# Exploring substitutions in a nanobody against CyaY

CyaY is a bacterial protein involved in iron-sulfur cluster assembly. The site considered here runs along its alanine-rich N-terminal helix and extends onto neighbouring strands and a loop flanked by tryptophans.

The target sequence: MDDKEFSALAEAALARIEAALEAAEADIDFELAAGGVLEVEFADGSKIVVNRHGVAREIWVAARSGGFHFRWDGNVWRDTRDNAELMDKLSLLASQQAGAQLILR

The starting nanobody, 122 residues long: EVQVVESGGGLVQPGGSLRLSCAASGFSSSTPILIMGWYRQAPGNQHERVAIIFRLRSTEYPDSVKGRFTISRDNAKNTGYLQMNSLKSEDTAVYYCATVALNSRGNEKLYWGQGTQVTVSS

Numbering is sequential along each chain and follows no antibody scheme. All structures and binding changes here come from a computational model that assesses predicted interfaces, so none is measured. Each round modifies the parent sequence, meaning the best design so far.

## Round 1: T to S at 31, E to L at 108

The binder receives T to S at position 31 in CDR1 and E to L at position 108 in CDR3. T31 has no consistent target contact, while E108 rests against the target's A12 and W72 and makes a backbone hydrogen bond with N75.

Predicted affinity turns out lower, and neither substitution is kept. The model cannot place this variant reliably, so contacts offer no explanation.

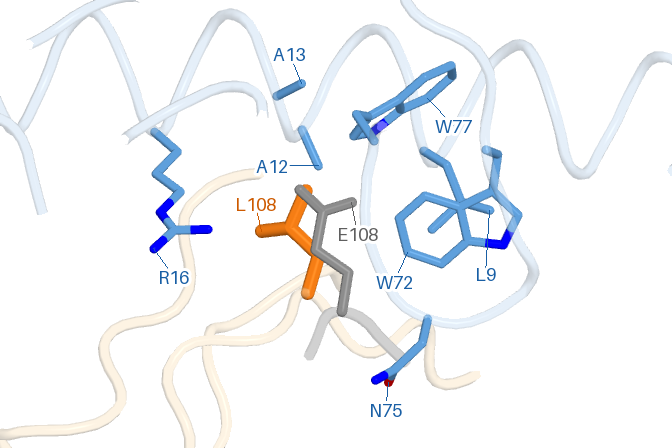
E to L at position 108 near target A12, W72 and N75, with the old side chain gray, the new one orange and target residues blue. Throughout, dashed lines are the polar contacts of just the one model drawn; the description keeps to bonds found in a majority of the models.

## Round 2: E to L at 108

Here E to L at position 108 comes alone, replacing the glutamate beside the target's A12 and W72. The model places it below the parent sequence, which stays. The binding geometry is again uncertain, but simply trading charge for a hydrophobic side chain appears insufficient.

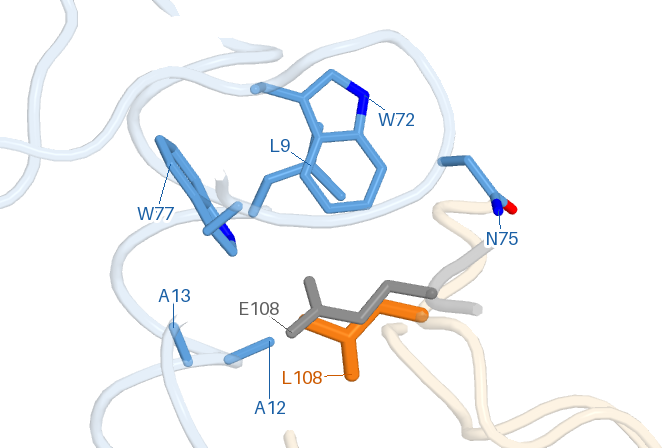
E to L at position 108 beside target A12, W72 and W77.

## Round 3: E to Y at 108

The same glutamate gives way to an aromatic ring with E to Y at position 108. This makes for a far better predicted binder and is carried forward.

Y108 keeps glutamate's contacts, adds the target's A13, R16, V76 and W77, and hydrogen bonds to R16. The ring probably fills the space between the helix and the tryptophans.

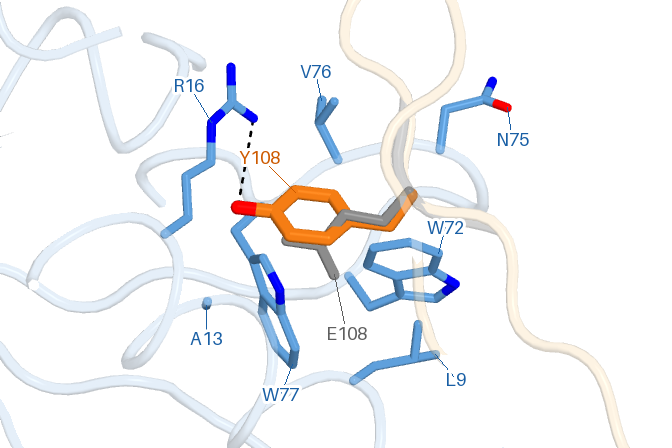
E to Y at position 108 among target A13, R16, W72 and W77.

## Round 4: F to S at 54, N to Y at 107

This round pairs F to S at position 54 in CDR2 with N to Y at position 107 in CDR3. F54 lies against the target's E11, A15 and L32, and N107 against its N75.

The binder is expected to bind much more tightly, and both substitutions stay. Y107 covers the target's N75 and V76, while S54 only grazes A15 and E18. The binder's S58 also gains a hydrogen bond to E18. Broader loop contact or a less crowded CDR2 could be responsible.

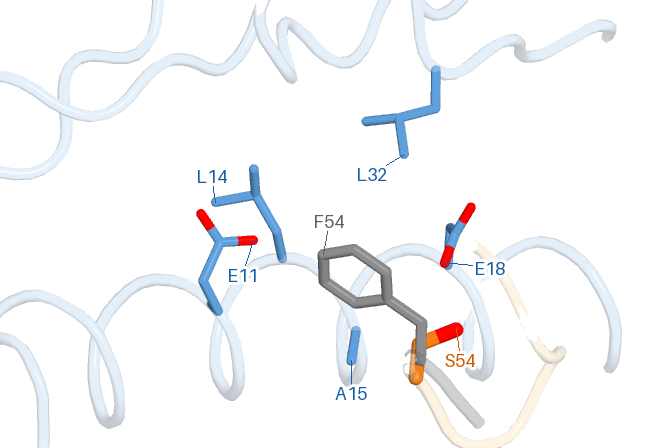
F to S at position 54 near target E11, A15, E18 and L32.

## Round 5: R to I at 55, S to R at 58

CDR2 takes R to I at position 55 and S to R at position 58. R55 has no lasting contact, and S58 hydrogen bonds to the target's E18.

The variant is a stronger binder in the model and becomes the parent sequence. R58 forms salt bridges with the target's E11 and E18 and leans on L32, while I55 brushes A15 and A19. Elsewhere, the binder's R49 and L56 gain packing, and its E60 loses a salt bridge to target R52. Charge pairing by R58 is a plausible cause, though it is not tested alone.

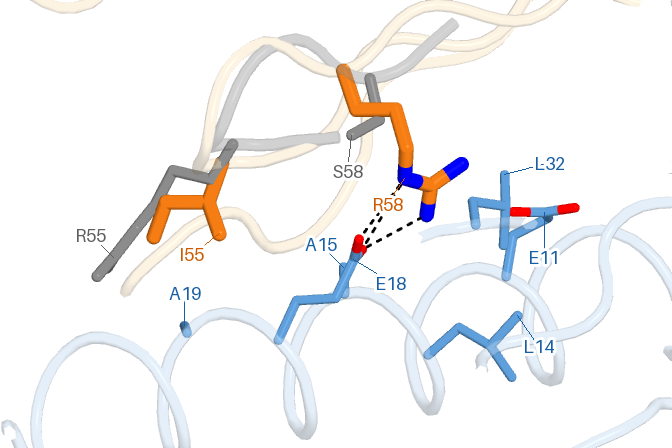
S to R at position 58 and R to I at position 55, with target E11, A15, E18 and L32.

## Round 6: Y to R at 108

Y to R at position 108 replaces the ring lying between the target's helix and tryptophans. Engagement will likely be severely impaired, so tyrosine stays. No dependable bound structure emerges, but a positive charge may sit poorly on this largely nonpolar patch beside the target's R16.

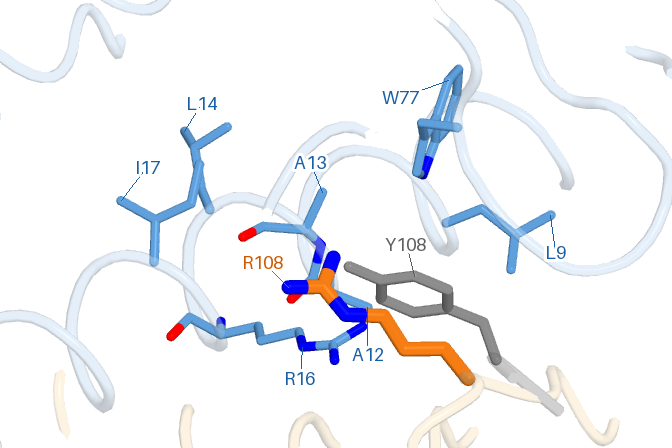
Y to R at position 108, laid onto the earlier design's pose, near target A13, R16 and W77.

## Round 7: L to W at 34, G to D at 106

Next come L to W at position 34 in CDR1 and G to D at position 106 in CDR3. L34 touches the target's A12 and R16, and the G106 backbone hydrogen bonds to that arginine.

Computed affinity comes out lower, and the pair is dropped. W34 additionally reaches the target's A15 and A19, but D106 loses the hydrogen bond and Y108 loses its packing against R16. Disturbance around that arginine may outweigh the added surface.

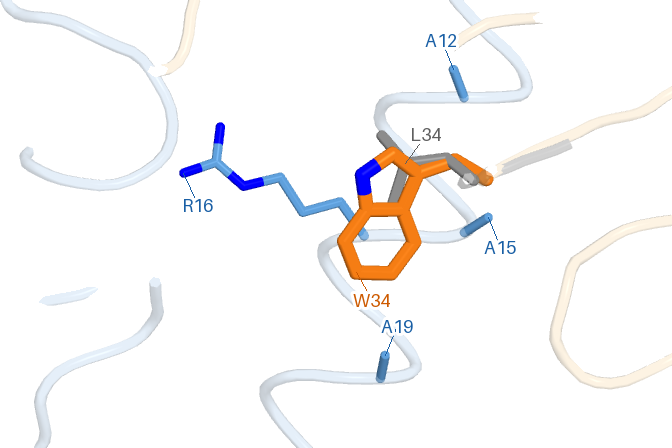
L to W at position 34 facing target A12, A15, R16 and A19.

## Round 8: A to I at 101, Y to L at 108

CDR3 receives A to I at position 101, which has no stable target contact, and Y to L at position 108, where the ring spans the target's helix and loop.

The model places this level with the parent sequence, which is retained. I101 makes no regular contact either. L108 keeps only the target's W72 and the backbone bond to N75, while the binder's K109 gains a hydrogen bond to N75. The contacts do not readily explain why losing the ring costs so little here.

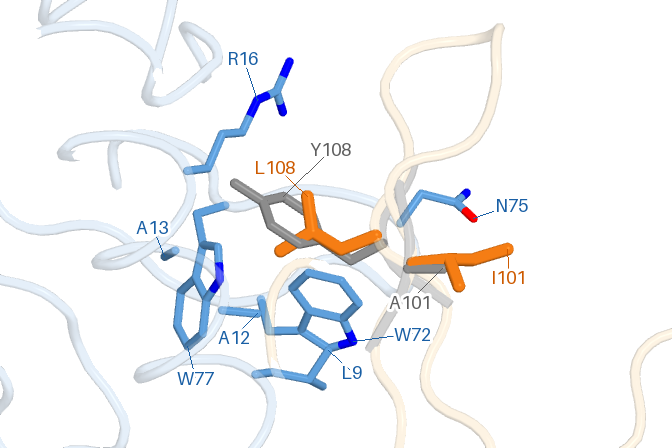
Y to L at position 108 and A to I at position 101, with target R16, W72 and N75.

## Round 9: I to V at 55

I to V at position 55 shortens a side chain that skims the target's A15 and A19. This makes for an essentially unchanged predicted binder, and isoleucine stays. Valine makes the same faint contacts, suggesting that the extra carbon contributes little.

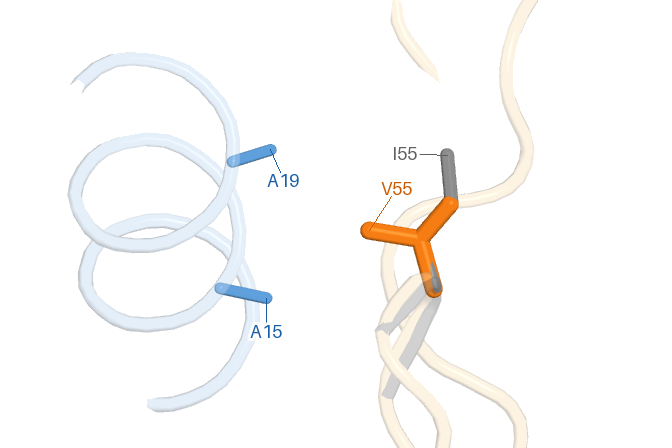
I to V at position 55 beside target A15 and A19.

## Round 10: I to L at 35, Y to F at 108

I to L at position 35 in CDR1 accompanies Y to F at position 108. I35 contacts the target's E11 and A12, while Y108 lies by its tryptophans and hydrogen bonds to R16.

The variant is expected to bind about as tightly and is not adopted. L35 adds the target's A8. F108 keeps most of the ring's packing but loses V76 and the R16 hydrogen bond, so the hydroxyl seems dispensable, at least alongside L35.

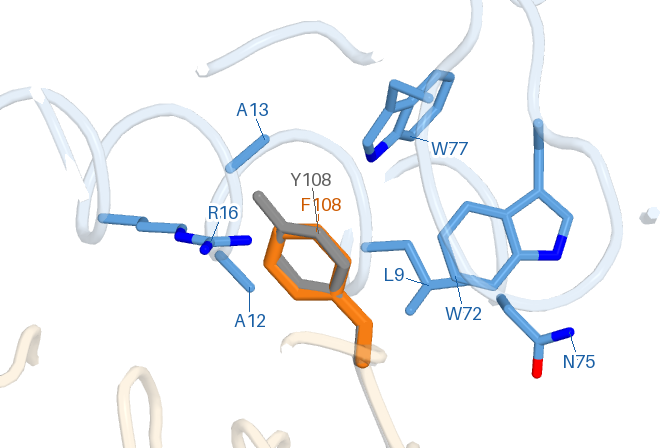
Y to F at position 108 among target A13, R16, W72 and W77.

## Round 11: L to W at 34, Y to L at 107

L to W at position 34 now joins Y to L at position 107. L34 sits against the target's A12 and R16, and Y107 against its N75 and V76.

This is a weaker binder by prediction and is set aside. W34 trades the target's A12 for A15 and A19, and L107 loses V76. The binder's Y108 and L110 also lose packing against R16 and A8, respectively. Tryptophan may disturb its neighbours, although neither round containing it isolates the effect.

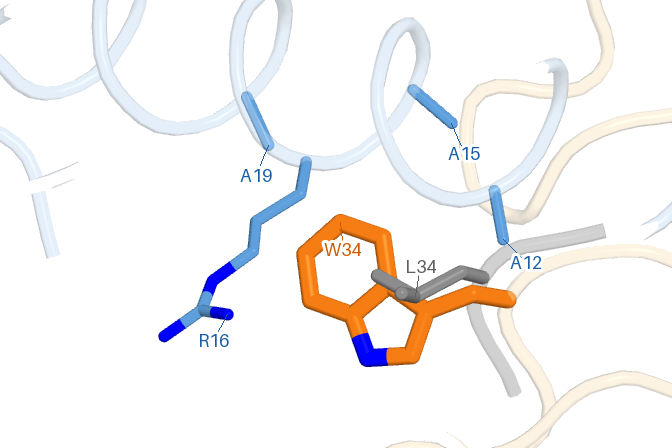
L to W at position 34 alongside target A12, A15, R16 and A19.

## Round 12: L to Y at 110

L to Y at position 110 enlarges a CDR3 residue resting on the target's E5, A8 and L9. Engagement will likely be impaired, so leucine remains. Tyrosine touches the same residues, which leaves the decline unexplained, though its shape may fit less comfortably.

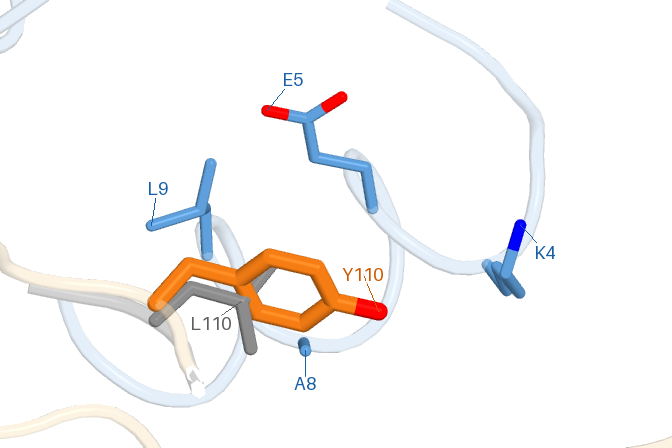
L to Y at position 110 near target K4, E5, A8 and L9.

## Round 13: K to Q at 109

K to Q at position 109 removes a charge from a CDR3 residue that only just reaches the target's N75. Predicted affinity is about the same, and lysine is kept. Glutamine has no persistent contact, consistent with a peripheral position.

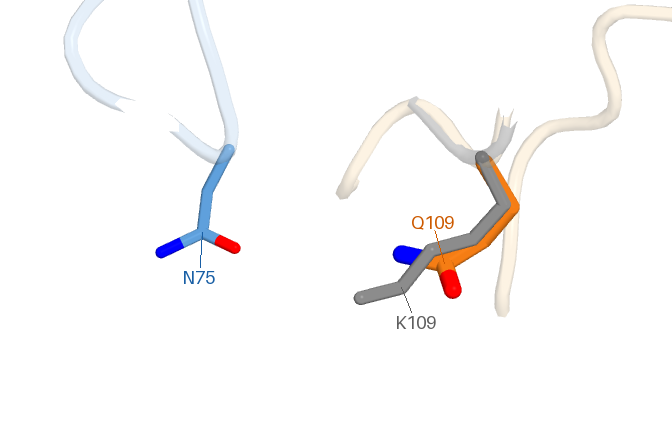
K to Q at position 109 beside target N75.

## Round 14: V to Y at 100

V to Y at position 100 alters a CDR3 residue seated on the target's A8 and A12. The model ranks it far below the parent sequence, and valine stays. The variant has no reliable placement, but there is probably too little room for a ring so close to the helix.

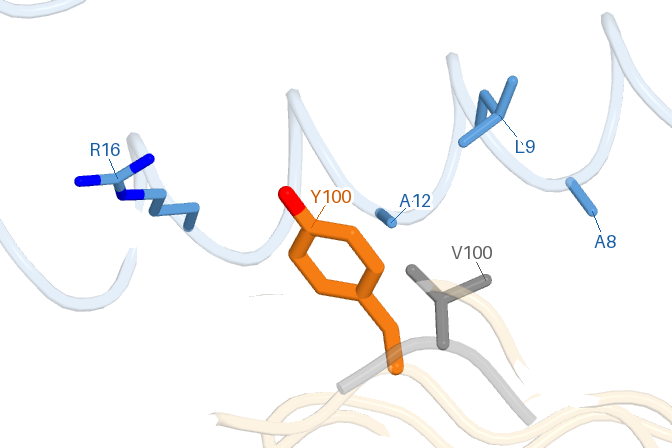
V to Y at position 100 facing target A8, L9, A12 and R16.

## Round 15: E to H at 60

E to H at position 60 removes a CDR2 negative charge close to the target's similarly charged E11. This makes for a comparable binder in the model, so the parent sequence stands. H60 finds no steady partner, and any repulsion it relieves is presumably minor.

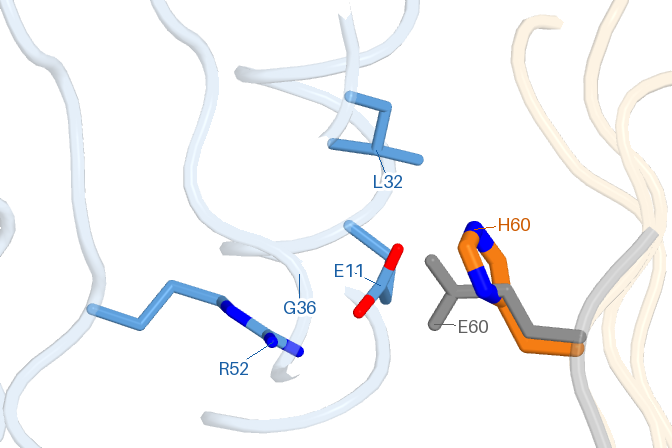
E to H at position 60 near target E11, L32, G36 and R52.

## Round 16: I to L at 52, G to A at 106

This round combines I to L at position 52 in CDR2 with G to A at position 106. I52 touches the target's E11, and G106 bonds to its R16 through the backbone.

Binding is expected to be about as tight, and neither is carried forward. L52 still meets E11, while A106 loses the hydrogen bond and lightly contacts the target's R16 and V76. That bond therefore seems nonessential.

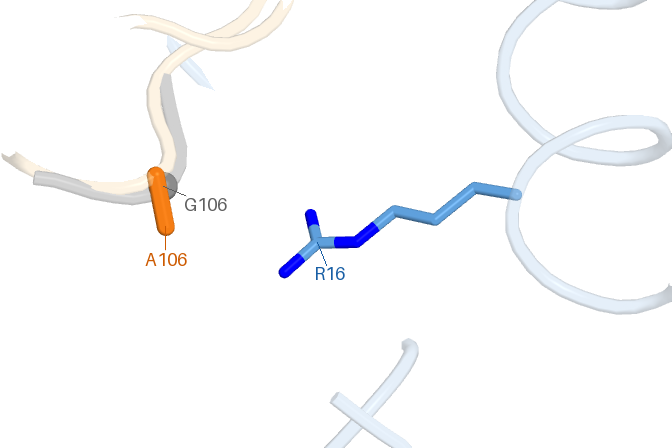
G to A at position 106 beside target R16.

## Round 17: I to P at 52

I to P at position 52 replaces the same isoleucine against the target's E11. The variant is a weaker predicted binder and is discarded.

Proline still touches E11. The binder's E60 regains its salt bridge to target R52, while L110 loses target A8. Since leucine appears tolerated here, proline's constrained backbone and missing amide hydrogen are the likelier problem.

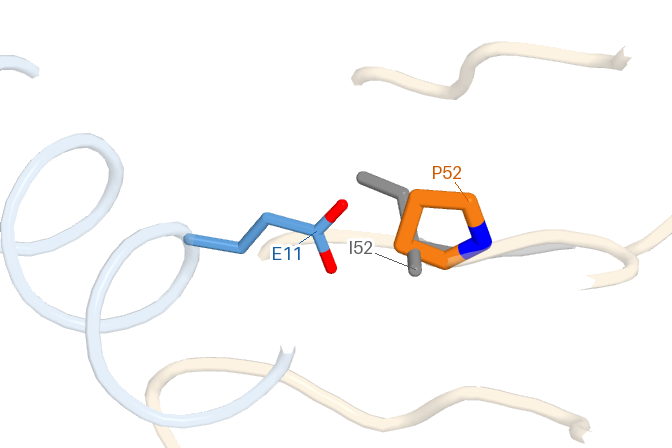
I to P at position 52 next to target E11.

## Round 18: L to V at 34, Y to E at 108

L to V at position 34 comes with Y to E at position 108. Both old residues contact the target's A12 and R16, and Y108 also reaches its loop and tryptophans.

Engagement will likely be impaired, and the parent sequence holds. V34 adds the target's A15, but E108 retains only W72 and the backbone bond to N75. The binder's K109 gains a hydrogen bond to N75. Glutamate is the likelier cause, given round 3.

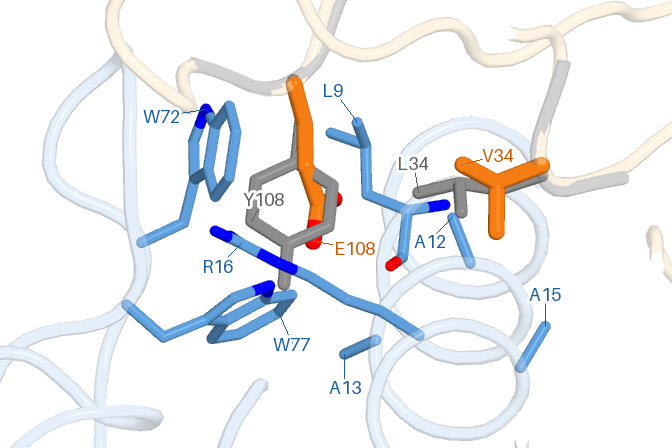
Y to E at position 108 and L to V at position 34, with target A12, A15, R16 and W72.

## The resulting design

The highest-ranked variant comes from round 5 and is predicted to bind far better than the start. It carries S54, I55, R58, Y107 and Y108.

Its sequence: EVQVVESGGGLVQPGGSLRLSCAASGFSSSTPILIMGWYRQAPGNQHERVAIISILRRTEYPDSVKGRFTISRDNAKNTGYLQMNSLKSEDTAVYYCATVALNSRGYYKLYWGQGTQVTVSS

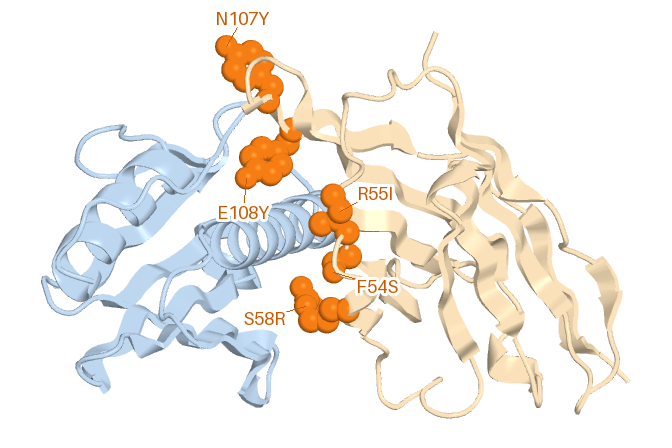
The whole final complex, with CyaY pale blue, the nanobody pale orange and side chains that differ from the start as orange spheres.

## What CyaY wants from a binder

The predictions favor an aromatic residue at binder position 108, between the target's helix and its W72 and W77, with a backbone hydrogen bond to N75. Tyrosine has the clearest support, and phenylalanine appears comparable. Leucine depends on context: it falls below glutamate in the starting design but matches the later parent sequence when paired with I101.

They also favor tyrosine at 107 over the target's loop, a small residue at 54, and arginine at 58 between the target's acidic E11 and E18, although each arrives as part of a pair. Along the helix, moderately sized aliphatic side chains suit binder positions 34, 35, 52, 100 and 110. Positions 55, 60 and 109 show some latitude, and 106 appears to accept alanine.

The model disfavors glutamate or arginine at 108, tyrosine at 110 and especially at 100, and proline at 52. Tryptophan at 34, aspartate at 106 and leucine at 107 are suspect on paired evidence alone. Added bulk seems to pay beside the target's loop, while the alanine-rich face of the helix is better served by compact side chains.